# Fitting a nanobody to a Paniceae helical protein

The nanobody covered a surface formed by a loop rich in basic residues and a neighbouring, largely hydrophobic helical stretch. Its target was a bifunctional inhibitor/plant lipid transfer protein/seed storage helical domain-containing protein from Paniceae.

Target: MPPKVVAVFVLLLSATISPHHATGECTDTQKEAILENCKGYIRKDAPPRKVPAHKSYCCIKVRDVPQRDMECIYGRLTDPEKAQNIEQRILNLKVICKPIPVMM

Starting nanobody: EVQLLESGGGLVQPGGSLRLSCAASGFTFDDYAMSWVRQAPGKGPEWVSGIFGEPGITYYARSVEGRFTISRDNSKNTLYLQMNSLRAEDTAVYYCAKENLDDEAFGLDSIDHRGQGTLVTVSS

The predicted pose of the binder on its target:
Amino acid sequence: MPPKVVAVFVLLLSATISPHHATGECTDTQKEAILENCKGYIRKDAPPRKVPAHKSYCCIKVRDVPQRDMECIYGRLTDPEKAQNIEQRILNLKVICKPIPVMM
Amino acid sequence: EVQLLESGGGLVQPGGSLRLSCAASGFTFDDYAMSWVRQAPGKGPEWVSGIFGEPGITYYARSVEGRFTISRDNSKNTLYLQMNSLRAEDTAVYYCAKENLDDEAFGLDSIDHRGQGTLVTVSS
């Protein structure tokens, strides 16, 4: 059986199963929103102690990602984007932007 | 009612070490960022260090980075500050603080509550 026929058949099955249906996935649109709205906190040239406020647009976009999965977001960065940003600062957004149940 | 009770302060020689503790109650400790703030005699308060609900996400003032280590034990509702390589300018009352994080950075304006403080004196 030629590999091309198997690959096409598998891809068609994946398309019919709806590849956007998995919980916990992130999208390039979500990645781009985070890179833009969190740039003041995650870029290498950002101040090292600057942390986004819980109500900031940065944290709003982080909470739009299922389970705030910043490992998924980091995995979608291109090599130039990885060069501009600090991995640990992106990963920390999961905790920094965690919903708080009550504001005093 | 939120309560924050600091302990572990004392007199120490330059180059020495102290470990501060802060017992927290009256709120869901794990949900909140916590800080240490200090106030030297005759000076305004200064933010020292902060930690989010997970122990691995920590921040330090430039003056203490590399010498102080903030940590927390969420199972014991306790915040810690390990202070090494102490200097005379570290002399201050140290306060445990619960953060509310309405600011873009840790700082004095983001503090919800603080304790009564524990005195650290570094004297040669």

All structures and binding changes were computed predictions, not measurements. Numbering is sequential along each chain, and each candidate was built on the best design so far, the parent.

## Candidate 1

Alanine in place of Gly53 and tyrosine in place of Glu54 in CDR2, with tryptophan in place of CDR3's Leu101, gave a large predicted loss. Glu54 had rested on target Val95, while Leu101 grazed target Ala53 and His54. No reliable pose emerged to explain the drop.

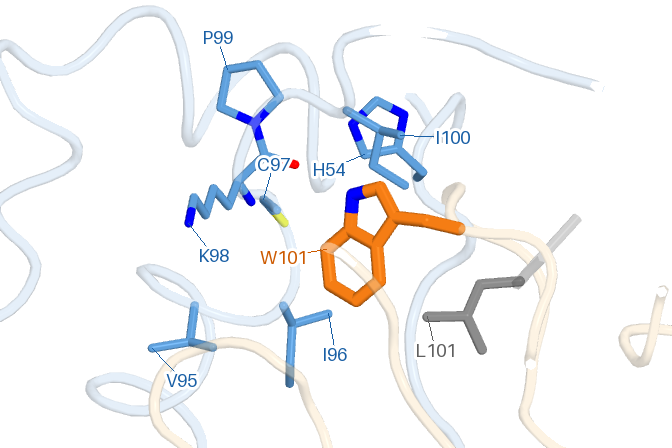
Tryptophan (orange) in place of Leu101 (gray), overlaid on the parent's pose near target His54 and Ile100 (blue). Here and below, any dashes link polar atoms that lie close in one sampled model; the text follows the consensus of the predictions, so the two can differ.

## Candidate 2

With leucine in place of both Phe52 (CDR2) and Glu104 (CDR3), and tyrosine in place of Ala105, the design ranked far lower. Phe52 had covered target Val51 and Ile96; the others only brushed the target loop. The variant's placement was too uncertain to interpret.

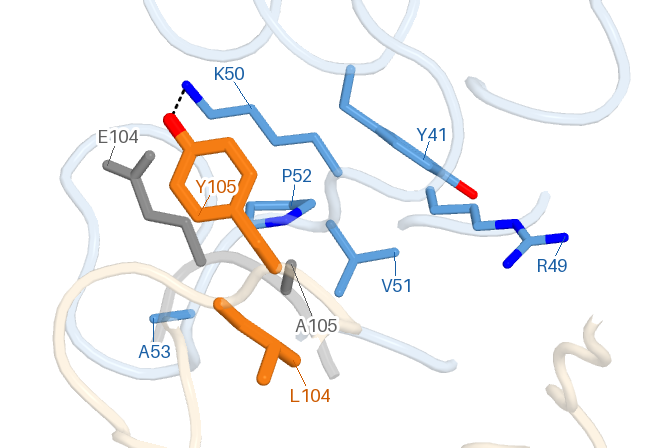
Tyrosine at 105 and leucine at 104, with target Lys50, Val51 and Ala53.

## Candidate 3

Three CDR3 edits, proline in place of Leu101, tyrosine in place of Asp103 and leucine in place of Ala105, brought a large predicted gain. Glancing contacts became packing and backbone hydrogen bonds, Pro101 with target His54 and Leu105 with target Val51. Pro101 also reached target Ile100, and binder Phe106 settled against Val51, while position 103 still only grazed target Ala53.

Proline restricts the backbone and may have helped align the loops, although no edit was isolated. This became the parent.

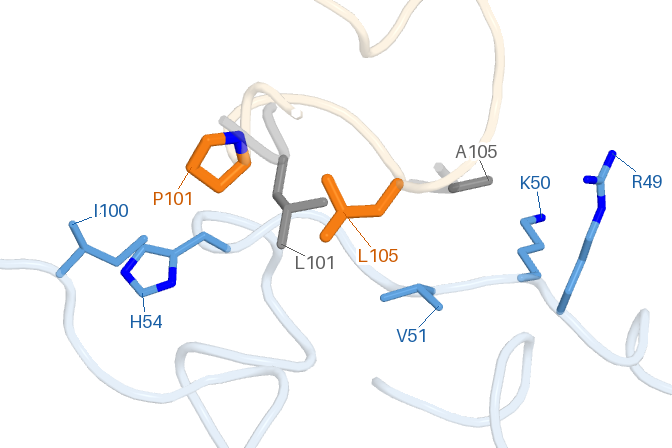
Proline at 101 and leucine at 105, with target Val51, His54 and Ile100.

## Candidate 4

Methionine in place of Pro101, tryptophan in place of Glu104 and phenylalanine in place of Leu105 ranked far lower. Both backbone-bonding residues had changed, along with a glutamate that hydrogen-bonded to target Tyr41. CDR3 may have become crowded, but there was no dependable pose to check.

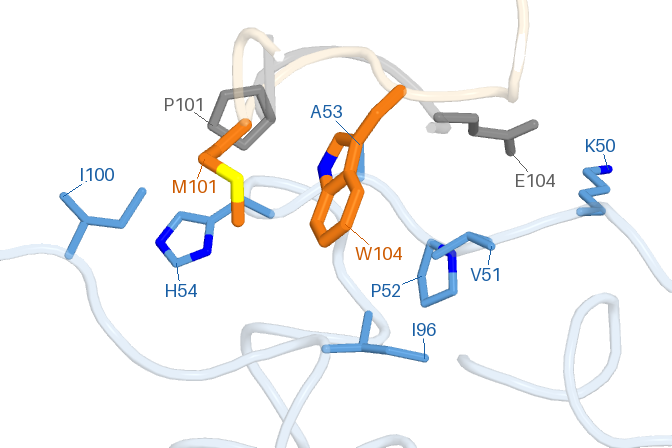
Tryptophan at 104 and methionine at 101, with target Lys50, His54 and Ile100.

## Candidate 5

In CDR2, isoleucine in place of Phe52 and aspartate in place of Glu54 produced a predicted gain. Ile52 kept target Val51 and Ile96 but gave up target Val95, as did binder Pro55. Position 54 went from marginal contact to nothing steady. These thinner contacts did not explain the gain, but both edits were carried forward.

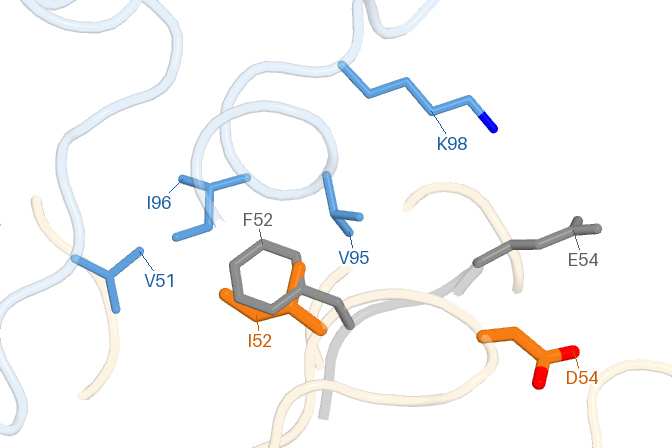
Isoleucine at 52 and aspartate at 54, with target Val51, Val95 and Ile96.

## Candidate 6

Valine in place of CDR1's Asp31 and tryptophan in place of Ile52 caused a large predicted loss. Asp31 had lain against target Ile100. The indole perhaps fitted poorly at target Val51 and Ile96, though the complex could not be modelled confidently.

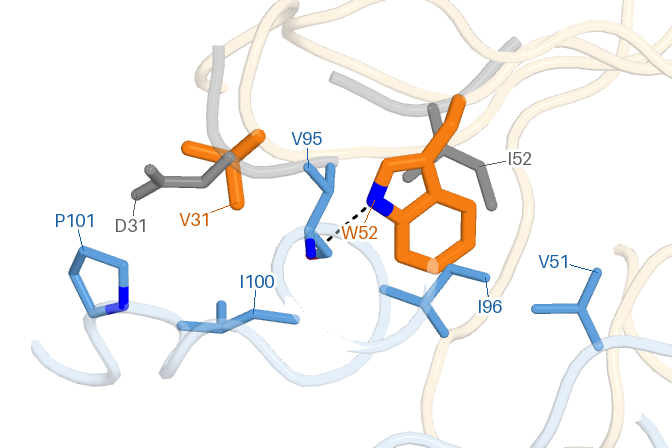
Tryptophan at 52 and valine at 31, with target Val51, Ile96 and Ile100.

## Candidate 7

Valine in place of both Tyr32 (CDR1) and Tyr103, with tryptophan in place of Glu104, ranked far lower. Val32 lost hold of target Ile100. Trp104 spread along the target loop but lacked glutamate's hydrogen bond to Tyr41 and salt bridge to Lys50. Broader packing apparently could not offset these losses.

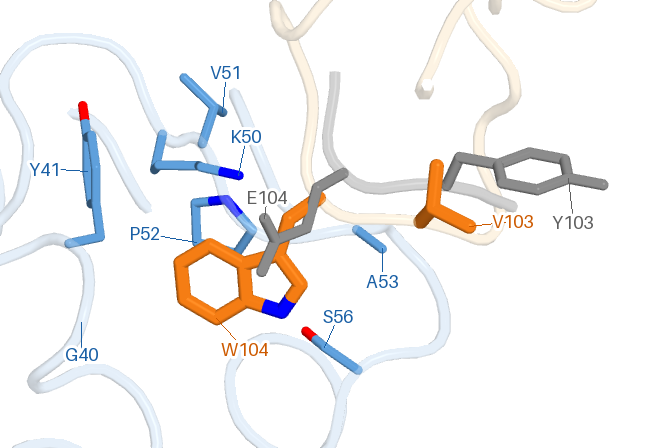
Tryptophan at 104 and valine at 103, with target Tyr41, Lys50 and Ala53.

## Candidate 8

Enlarging CDR2 side chains, with tyrosine in place of Ile52 and tryptophan in place of Tyr59, gave a predicted loss. Trp59 retained target Arg49 and Val51 and added Ile96. Tyr52 held only target Ile96, so losing its reach to Val51 may have contributed.

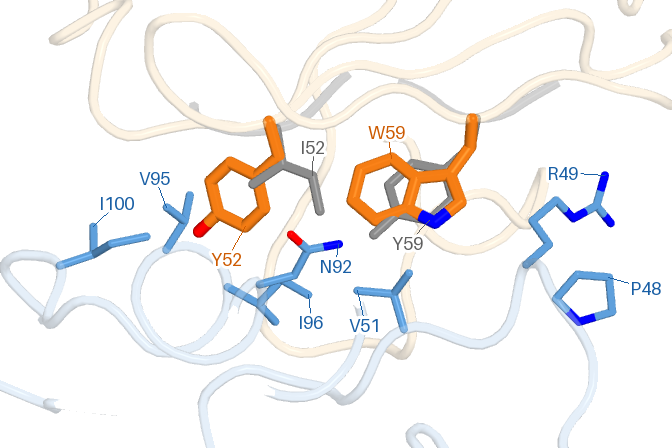
Tryptophan at 59 and tyrosine at 52, with target Arg49, Val51 and Ile96.

## Candidate 9

Asparagine in place of Ile57 and threonine in place of Tyr59, both in CDR2, ranked far lower. Ile57 had covered target Asn92 and Val95, and Tyr59 target Arg49 and Val51. Small polar groups plausibly supplied too little packing, though no trustworthy pose resulted.

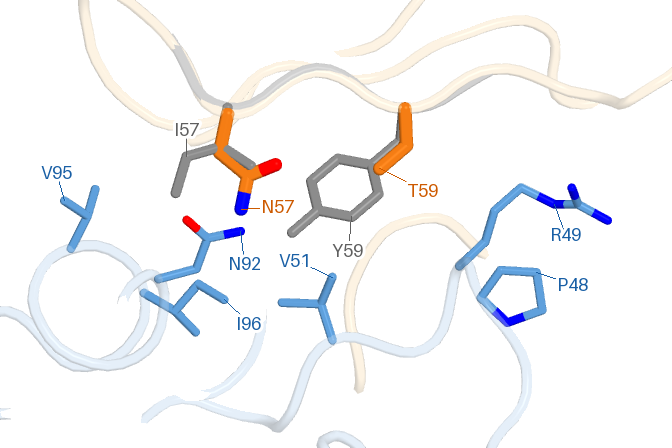
Asparagine at 57 and threonine at 59, overlaid on the parent's pose near target Arg49 and Val95.

## Candidate 10

Valine in place of Tyr32, aspartate in place of Pro101 and tryptophan in place of Leu105 led to a large predicted loss. Both CDR3 backbone hydrogen bonds disappeared, Trp105 shifted to target Lys50, and Val32 left target Ile100. A salt bridge gained between binder Asp31 and target Lys98 evidently did not compensate.

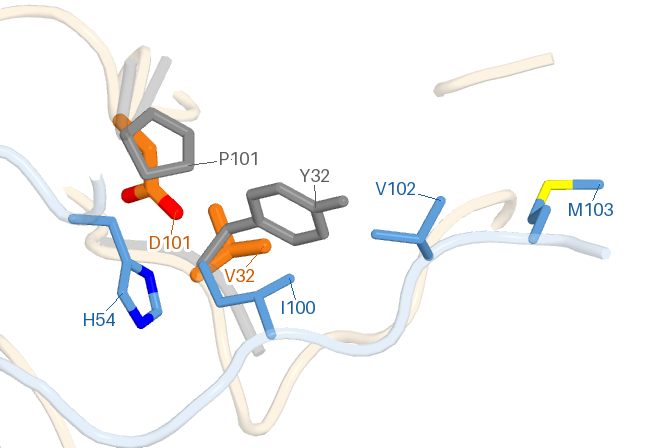
Aspartate at 101 and valine at 32, with target His54 and Ile100.

## Candidate 11

With glutamate in place of Asp31, valine in place of Ile52 and arginine in place of Tyr59, the design ranked far lower. Tyr59 had leaned on target Arg49, so charge repulsion was a possible cause, but the pose remained unresolved.

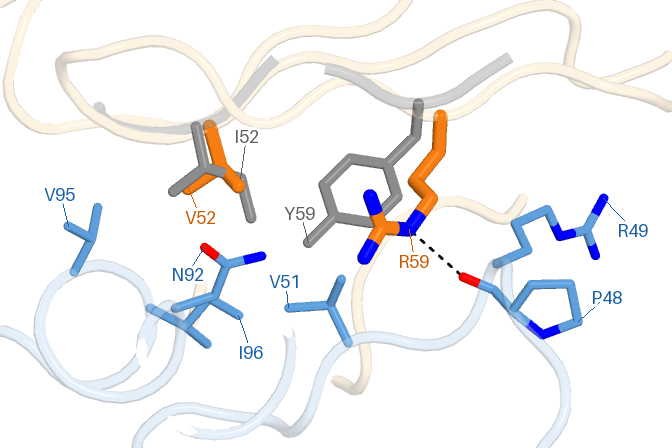
Arginine at 59 and valine at 52, with target Arg49, Val51 and Ile96.

## Candidate 12

Leucine in place of Ile52 and serine in place of Pro101 yielded a predicted loss. Leu52 merely skimmed target Val95 and Ile96. Ser101 kept the backbone bond to target His54 but lost proline's packing. Weaker packing probably outweighed new contacts from binder Asp54 and Pro55.

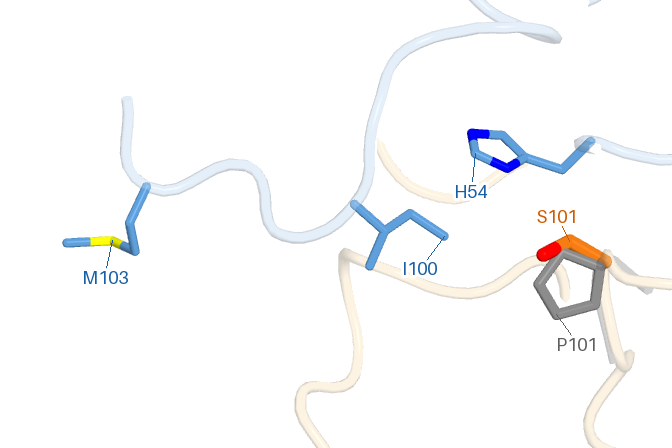
Serine at 101, with target His54, Ile100 and Met103.

## Candidate 13

Leucine in place of Pro101 and aspartate in place of Glu104 left the ranking about level. Leu101 preserved the backbone bond while packing against target Met103 instead, so proline was not essential here. Asp104 retained target Tyr41 and Lys50 and bonded to the Ala53 backbone, while Ile52 slipped off target Val51. The parent was kept.

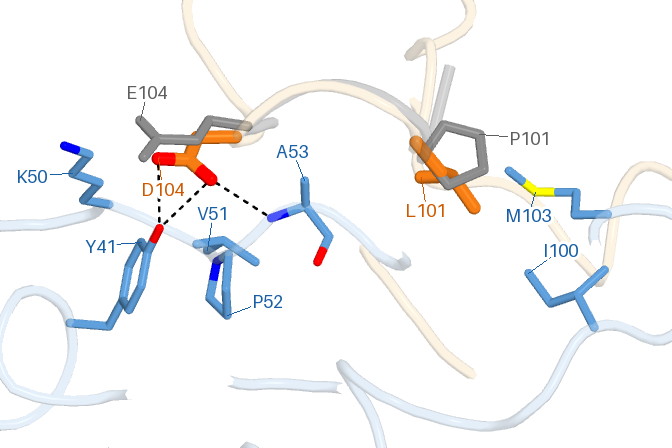
Aspartate at 104 and leucine at 101, with target Tyr41, Lys50 and Met103.

## Candidate 14

Aspartate in place of Tyr32, leucine in place of Pro101 and valine in place of Leu105 ranked lower. Both backbone bonds survived, but binder positions 31, 32 and 101 all left target Ile100, and Ile52 lost its packing. This suggested that backbone pairing needed hydrophobic support.

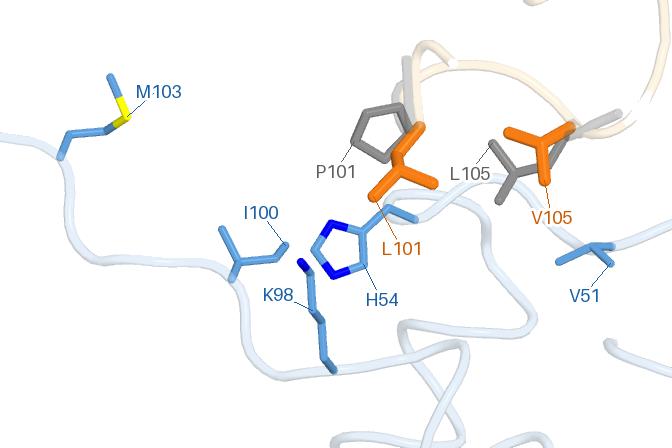
Leucine at 101 and valine at 105, with target Val51, His54 and Ile100.

## Candidate 15

Phenylalanine in place of Tyr103 and tyrosine in place of Phe106, both in CDR3, brought a large predicted loss. Position 103 stayed peripheral, Tyr106 added target Arg49 to its Val51 contact, and Ile52 lost target Val51. The contacts did not explain so steep a drop.

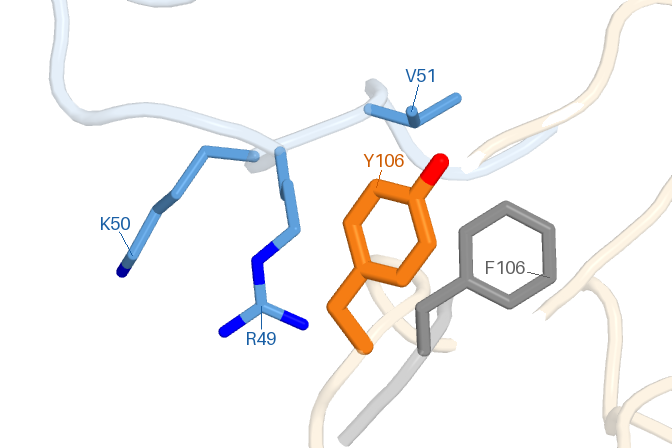
Tyrosine at 106, with target Arg49, Lys50 and Val51.

## Candidate 16

Aspartate in place of Glu104 and valine in place of Leu105 roughly tied with the parent. Val105 moved to target Arg49, and Asp104 took over the backbone bond to target Val51 while keeping Tyr41 and Lys50. Binder Phe106 gained a backbone bond to Arg49. The loops seemed to pair comparably in a shifted register, and neither edit was kept.

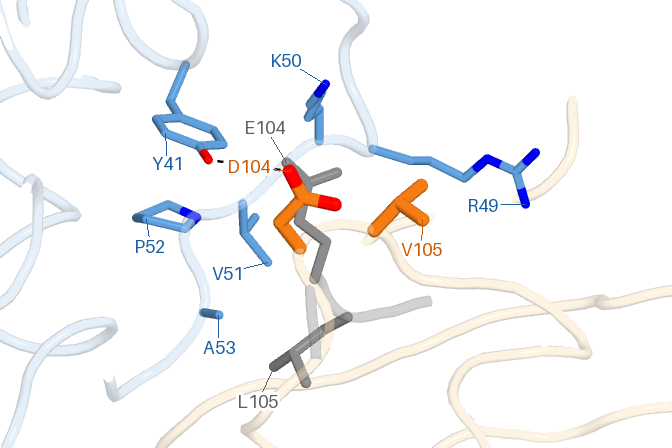
Aspartate at 104 and valine at 105, with target Tyr41, Arg49, Lys50 and Val51.

## What the target wants from a binder

Candidate 5 was the best overall, carrying Ile52, Asp54, Pro101, Tyr103 and Leu105. It ranked far above the start, with a moderately confident predicted interface.

Final nanobody: EVQLLESGGGLVQPGGSLRLSCAASGFTFDDYAMSWVRQAPGKGPEWVSGIIGDPGITYYARSVEGRFTISRDNSKNTLYLQMNSLRAEDTAVYYCAKENPDYELFGLDSIDHRGQGTLVTVSS

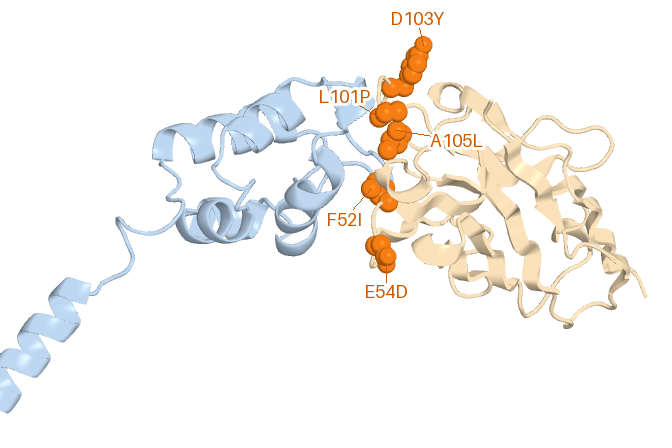
The final complex, with the target pale blue, the binder pale orange and changed side chains as orange spheres.

Edits always came in groups, so preferences at single positions remain inferences. The predictions favored a CDR3 paired with the target backbone at Val51 and His54, with proline or leucine at binder position 101 and leucine or valine at 105. They also favored an acid at 104, facing target Tyr41 and Lys50, and keeping Tyr103 and Phe106 together.

Around that core, they favored hydrophobic cover: Ile52 on target Val51 and Ile96, Ile57 on target Asn92 and Val95, Tyr59 on target Arg49 and Val51, and Tyr32 on target Ile100. They disfavored designs with aromatics at 105, tyrosine or tryptophan at 52, small polar residues at 101, no acid at 104, or either Tyr32 or Tyr59 replaced.